The binder, a nanobody, covers a patch of helix, strand and loop on a DUF4440 domain-containing protein from Candidatus Koribacter versatilis. The structures and outcomes described here all come from computation, not measurement.

Target sequence: MSSVEDEIRRVEERLRIAQLHCDPKVLDQLLDERMLLLSDGQPYFAKARIMEMYAPHAGPHLKSIHWRDSKIINFGTAAIVICRGEYISDQFNISLEFMRFWLHKGGQWKLIAGTISQPTTD

Starting nanobody: QVQLVESGGGLVQAGGSLRLSCTASGRTSGINAMAWFRQAPGKEREFLATVNVLDGKTYYMDSVKGRFTISRDKGKNTVYLQMDSLKPEDTAVYYCTALEILLGAEYYWGQGTQVTVSS

Here is the predicted structure of the unmutated complex.
């Protein structure tokens, strides 16, 4: 029997790999239709915009993505993940701070909200 | 959502200098990096330089390192490309880009500015 923490580690890995391999099917499965994102001011329903980034017209090719210093806060049918994500390509290395809100619904974990912010300087 | 406007292109003699600028507008707080690319006639678009808007780290293509310098202003909305010791083979349309990372990564592109280097 898998713990909530083990289940969350699995969906977090699915999220990382789906981004790295540009796999919109897995992203569609993980993202709730009403997912809210706060990245720059006001929160907004982000799924449609995120799915557009996986349209055939390419963004940068990512070499790797890493979840660093991950912390899982378990609420039973919900969980919060806090981590630093590193996005690496030949053209940039970018670190961002993430908080992700997972809800267990309909027999599966869905990402229902998140924040993306830049690391604090010094 | 993000608009990029380049300026500073033009005609210059070999050995000369130009400074390109690019101003971002719209939803700019989500931009993680800004970069310059160029495309010469009949060739594929090539990466030149990137600056990370938070920590200021820069990355350059080897062929332009030492001749081109990317920088940005303190307002974080304008990036520059200083081009020195220009050669005829630097003739191209130069594009400004902005990088946004959400759950994935995407470049926004400007319309480009022509740089022509005569011999």
């Amino acid at each position: 029997m898998s713990s909530v923490e083990d289940e969350i580690r699995r969906v977090e890995e699915r999220l990382r790999i789906a981004q790295l391999h540009c796999d919109p099917k897995v992203l569609d499965q993980l993202l709730d239709e009403r997912m809210l994102l706060l990245s720059d001011g006001q929160p907004y329903f982000a799924k449609a915009r995120i799915m557009e980034m996986y349209a055939p017209h390419a963004g940068p090719h990512l070499k790797s993505i890493h979840w660093r210093d991950s912390k899982i806060i378990n609420f039973g049918t919900a969980a919060i993940v806090i981590c630093r994500g590193e996005y690496i390509s030949d053209q940039f290395n970018i670190s961002l701070e993430f908080m992700r809100f997972w809800l267990h619904k309909g027999g599966q974990w869905k990402l229902i909200a998140g924040t993306i912010s830049q690391p604090t300087t010094d | 959502q993000v608009q990029l406007v380049e300026s500073g292109g033009g005609l210059v003699q070999a050995g000369g200098s130009l400074r390109l600028s690019c101003t971002a507008s719209g939803r700019t707080s989500g931009i993680n990096a800004m970069a310059w690319f160029r495309q010469a006639p009949g060739k594929e678009r090539e990466f030149l330089a990137t600056v990370n808007v938070l920590d200021g780290k820069t990355y350059y293509m080897d062929s332009v390192k030492g001749r081109f310098t990317i920088s940005r202003d303190k307002g974080k909305n304008t990036v520059y490309l200083q081009m020195d010791s220009l050669k005829p083979e630097d003739t191209a349309v130069y594009y400004c880009t902005a990088l946004e990372i959400l759950l994935g990564a995407e470049y926004y592109w400007g319309q480009g500015t022509q740089v022509t280097v005569s011999s």

Numbering is sequential along each chain, with no antibody scheme. Each mutant is built from the incumbent, the best design so far, and compared with it.

## Positions 30 and 32

Q: In CDR1, G30 grazes target D40 and N32 rests on target I94. What follows from G to D at position 30 with N to S at position 32?

A: Predicted binding is greatly reduced. D30 hydrogen-bonds to target S39, and S32 still touches I94. An acid near D40 may be repelled, but neither swap is isolated.

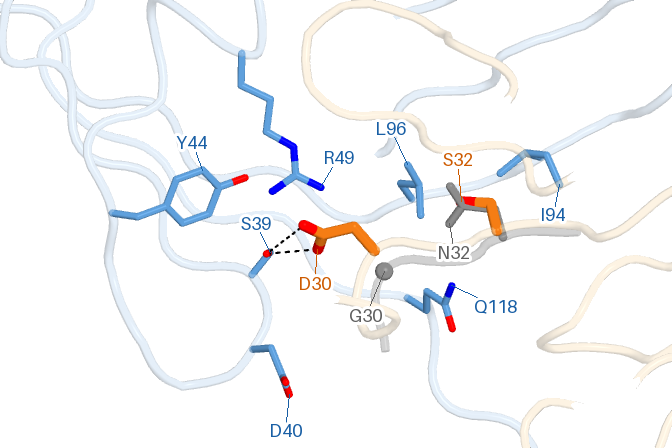
G30D and N32S near target S39, D40 and I94, with old side chains gray, new ones orange and target residues blue. Each close-up shows one of several predicted models, with close polar atoms joined by dashes; a bond that most other predictions lack is treated as absent in the text.

## Position 106

Q: E106 in CDR3 lies against target M53. What does E to Q at position 106 do?

A: The modelled interface improves, and this mutant becomes the incumbent. Q106 still touches M53, while binder L54 loses target Q118. These contacts do not explain the gain.

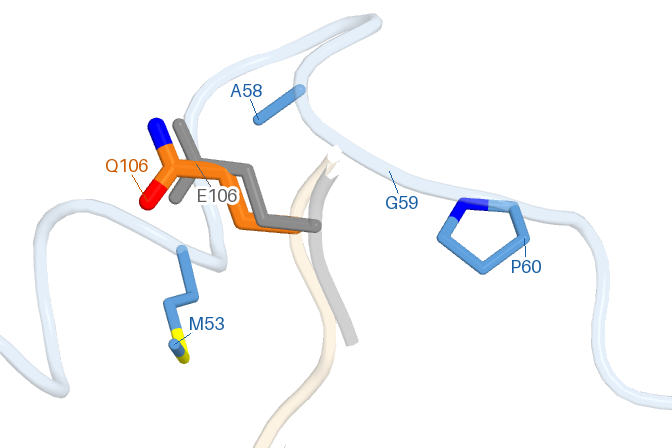
E106Q beside target M53 and P60.

## Positions 54 and 103

Q: L54 in CDR2 touches target P119 and T121. L103 in CDR3 touches target M35 and I50, with a backbone hydrogen bond to Y54. What about L to F at position 54 plus L to K at position 103?

A: The pair is computed to be very unfavorable, and no reliable binding arrangement emerges. Burying lysine's charge among nonpolar residues could be costly, though phenylalanine's bulk may also contribute.

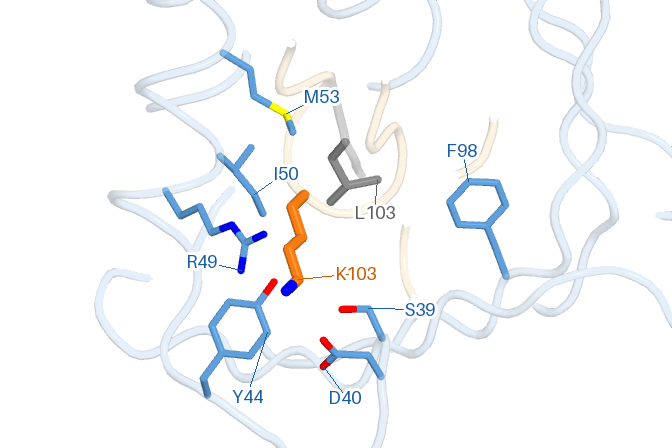
L103K laid onto the earlier design's pose, near target I50, M53 and F98.

## Positions 59 and 101

Q: Y59 in CDR2 meets target F92, and I101 in CDR3 nestles against target Y87, I94 and L96. How does Y to D at position 59 fare with I to V at position 101?

A: The modelled interface deteriorates sharply, leaving the binder's placement uncertain. Both swaps remove nonpolar surface, and either could be responsible.

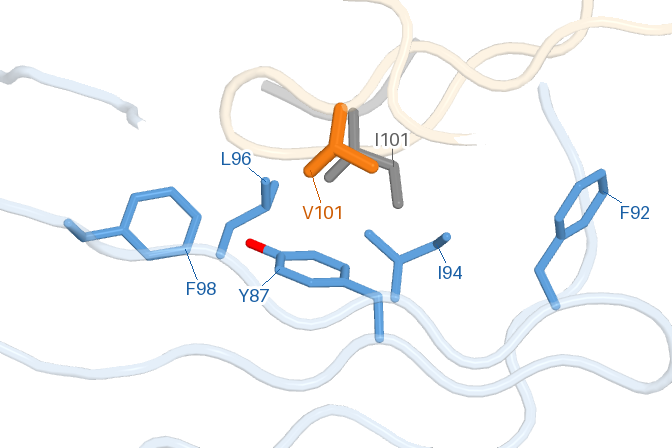
I101V among target Y87, I94 and L96.

## Position 59

Q: Binder Y59 leans on target F92. What happens with Y to F at position 59 alone?

A: Predicted binding is essentially unchanged. F59 keeps that contact, suggesting that the hydroxyl is dispensable.

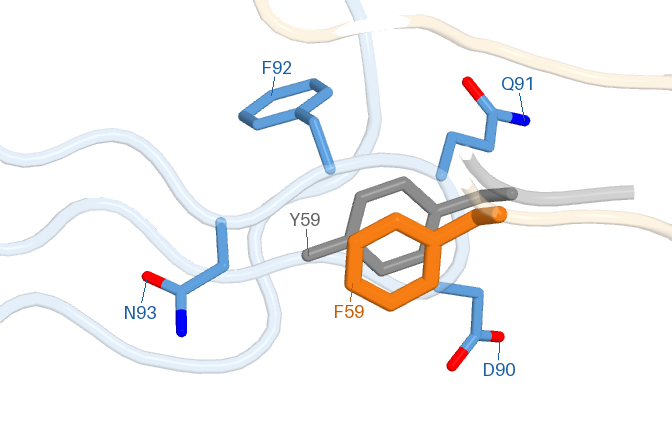
Y59F near target Q91, F92 and N93.

## Positions 27 and 59

Q: R27 in CDR1 forms a salt bridge with target D40, hydrogen-bonds to S39, touches Y44 and sits near the like-charged R49. Binder Y59 touches target F92. What comes of R to Y at position 27 and Y to A at position 59?

A: Together they are predicted to destabilize the complex severely. Y27 rests on R49, without the salt bridge, and A59 has no lasting contact. Either loss might matter.

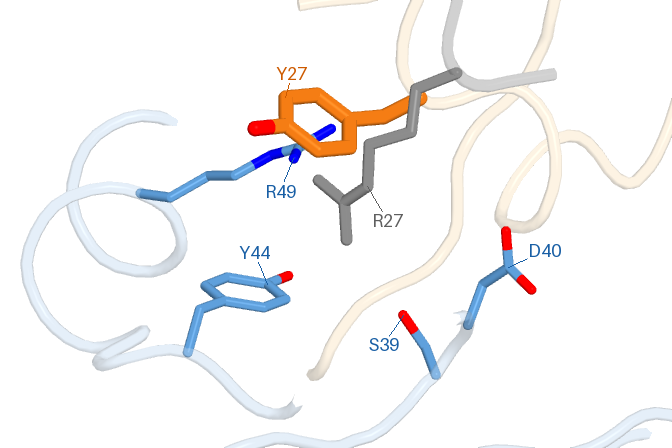
R27Y near target S39, D40, Y44 and R49.

## Position 31

Q: I31 in CDR1 only brushes target Q118. What is the effect of I to S at position 31?

A: Predicted binding is heavily reduced, with no dependable model of the complex. So faint a contact cannot explain this. Isoleucine may instead support the loop's shape.

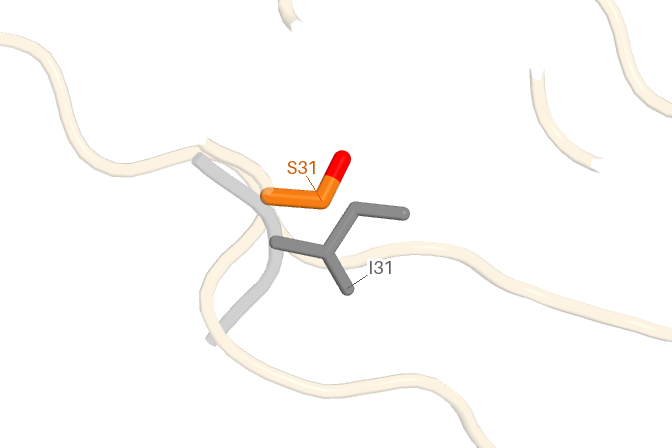
I31S, with no target residue close enough to draw.

## Position 103

Q: Binder L103 contacts target M35 and I50, and its backbone bonds to Y54. What does L to V at position 103 bring?

A: The modelled interface holds about level. V103 keeps I50 and the backbone bond, and trades M35 for target Q19, perhaps an even exchange.

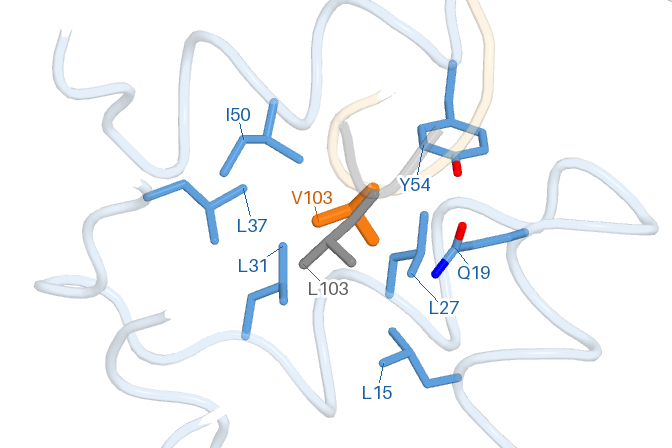
L103V near target Q19, I50 and Y54.

## Position 103 again

Q: With binder L103 still against target M35, I50 and Y54, what about L to Y at position 103?

A: This swap is computed to be favorable and is carried forward. Y103 reaches target L15, Q19, I50, F98, R100 and I116, keeps the backbone bond to Y54, and hydrogen-bonds to R100. The ring probably fills a pocket that leucine only partly occupies, with its hydroxyl finding a polar partner.

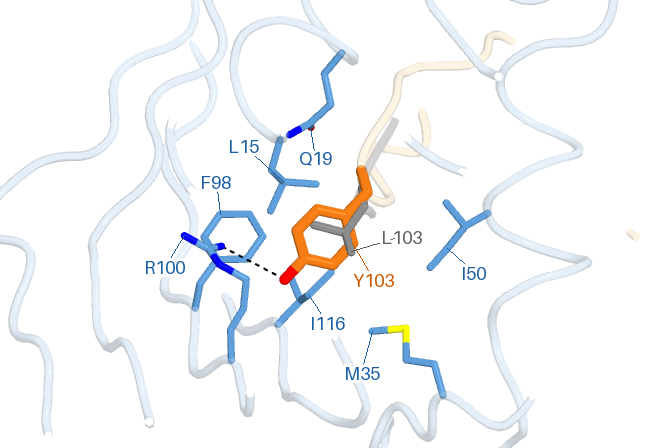
Y103 replacing leucine among target L15, Q19, I50, F98, R100 and I116.

## Positions 53 and 54

Q: In CDR2, V53 has no steady target contact and L54 touches target Q118. What follows from V to T at position 53 with L to G at position 54?

A: Predicted binding is improved, and both swaps join the incumbent. T53 grazes Q118, and G54 forms a backbone-to-backbone hydrogen bond with target T121. Binder N32 now packs against and hydrogen-bonds to Q118, while binder Y59 leaves target F92. Removing leucine may let the target's tail approach, but the credit cannot be divided.

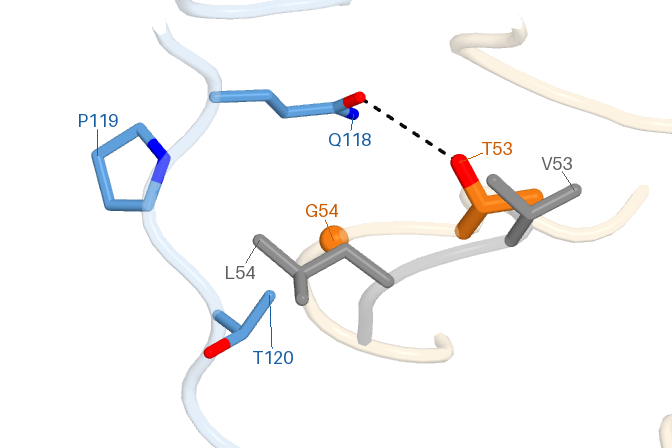
V53T and L54G beside target Q118, P119 and T120.

## Position 52

Q: N52 in CDR2 touches target I94 and hydrogen-bonds to Q118 and the backbone of N93. How does N to I at position 52 fare?

A: Predicted binding stays about the same. I52 keeps only I94, but binder T50 and Y59 gain hydrogen bonds to the backbone of target Q91 and N93 respectively, possibly compensating.

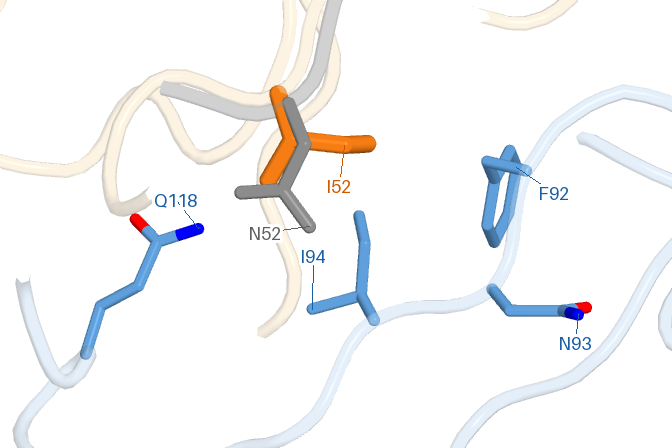
N52I near target N93, I94 and Q118.

## Position 52 again

Q: Binder N52 retains its contacts with target N93, I94 and Q118. What about N to L at position 52?

A: The swap is computed to be roughly neutral. L52 touches I94, the same neighboring bonds appear, and binder G54 loses its bond to target T121. This position seems to accept polar or nonpolar packing.

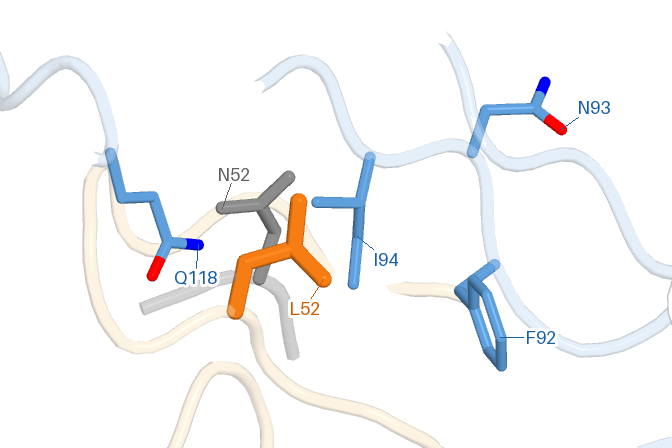
N52L near target N93, I94 and Q118.

## Position 106 again

Q: Binder Q106 rests on target M53. What happens with Q to E at position 106, restoring the original residue?

A: The modelled interface is no better or worse overall, and E106 also touches M53. Glutamine's earlier advantage may therefore be fragile or depend on the rest of the design. The incumbent keeps Q106.

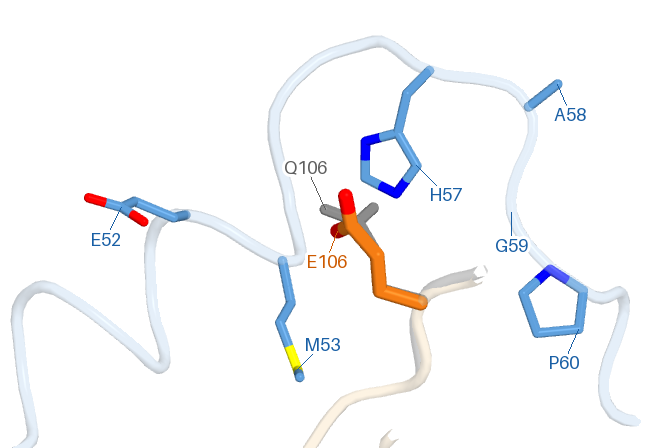
Q106E near target E52, M53 and P60.

## Position 59 again

Q: Binder Y59 now touches target Q91. What does Y to W at position 59 do?

A: Predicted binding is effectively unchanged. W59 lies against target F92 and N93, while binder N32 loses target I94. The site appears to tolerate various aromatic rings.

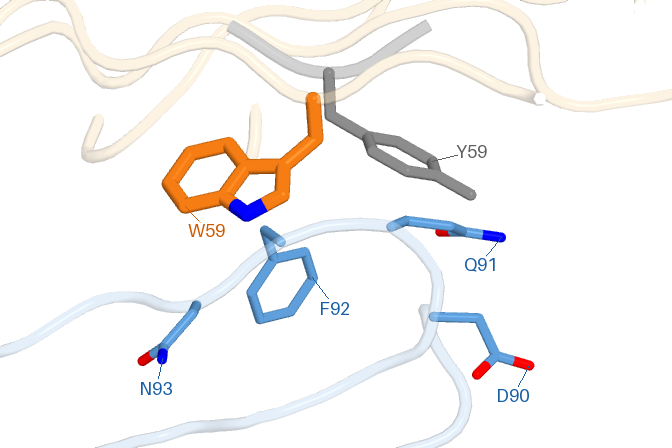
Y59W near target Q91, F92 and N93.

## Position 102

Q: L102 in CDR3 packs against target R49, I50 and M53. What comes of L to F at position 102?

A: The complex is predicted to be about as stable as before. F102 adds target L37, S39, Y44, A46 and I116, while binder Y103 loses target L111. A longer reach need not mean a better fit.

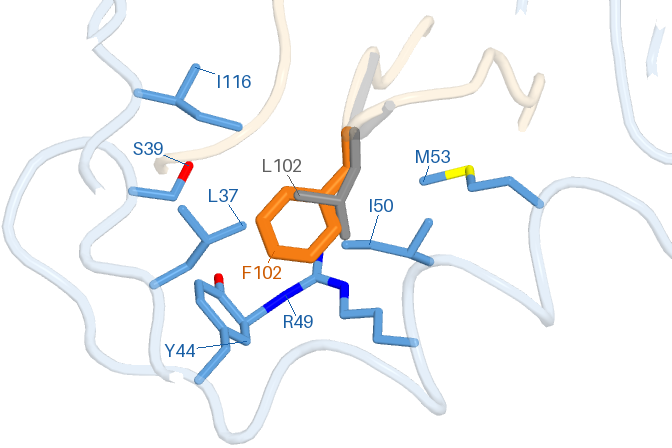
L102F among target L37, Y44, R49, I50 and M53.

## Position 105

Q: A105 in CDR3 touches target P60 and L62. How does A to I at position 105 fare?

A: Predicted binding is much the same. I105 keeps L62, but both it and binder L99 lose P60. The extra bulk seems merely to redistribute contacts.

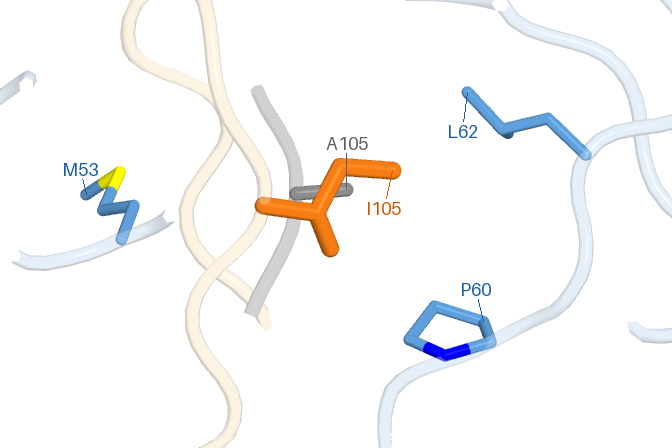
A105I near target P60 and L62.

## Position 103 revisited

Q: Binder Y103 lies among target L15, Q19, I50, F98, R100, L111 and I116, hydrogen-bonding to R100 and, through the backbone, Y54. What follows from Y to V at position 103?

A: The modelled interface deteriorates. V103 touches target Q19, L27, I50 and Y54 but loses those hydrogen bonds, and binder E100 loses its salt bridge to target R49. Like leucine, valine probably underfills the pocket.

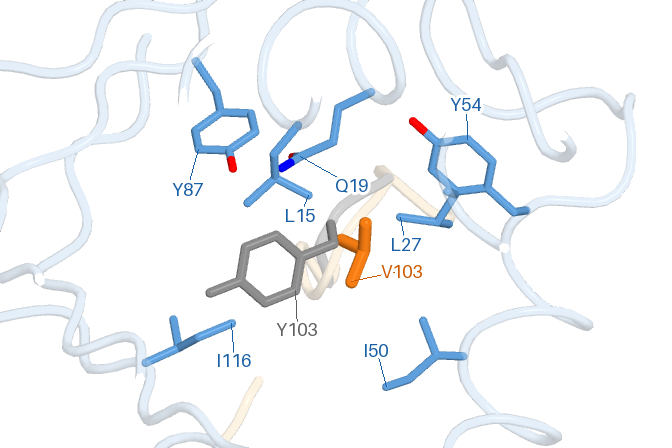
Y103V near target Q19, L27, I50 and Y54.

## What the predictions favor

The best design carries T53, G54, Y103 and Q106. Its interface is confidently modelled, and its predicted binding is greatly improved over the start.

Final nanobody: QVQLVESGGGLVQAGGSLRLSCTASGRTSGINAMAWFRQAPGKEREFLATVNTGDGKTYYMDSVKGRFTISRDKGKNTVYLQMDSLKPEDTAVYYCTALEILYGAQYYWGQGTQVTVSS

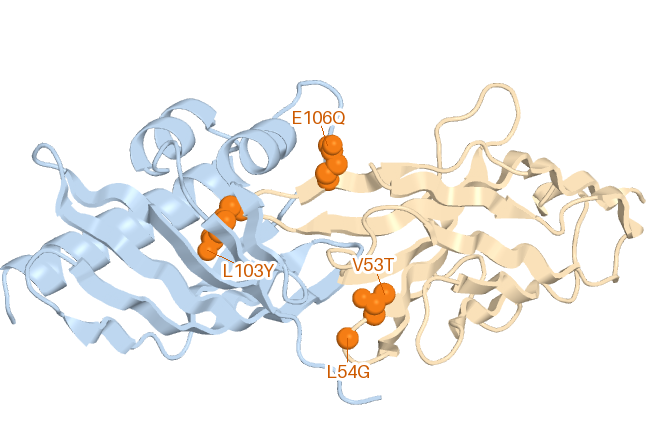
The whole final complex, with the target pale blue, the binder pale orange and side chains that differ from the start as orange spheres.

CDR3 carries much of the modelled interface. The predictions favor tyrosine over leucine or valine at binder position 103, where it joins nonpolar packing to a hydrogen bond with target R100. Nearby, binder I101 covers target Y87, I94 and L96, binder L102 covers target I50 and M53, and binder E100 pairs with target R49. Extra bulk at binder 102 or 105 brings no predicted gain, and 106 accepts glutamine or glutamate.

Elsewhere, the predictions favor keeping binder I31 and pairing T53 with G54, alongside binder N32's bonds to target Q118. Binder position 59 accepts tyrosine, phenylalanine or tryptophan, and 52 accepts asparagine, isoleucine or leucine.

They argue against serine at binder position 31, and against D30 with S32, F54 with K103, D59 with V101, and Y27 with A59, although the responsible swap in each pair remains unknown.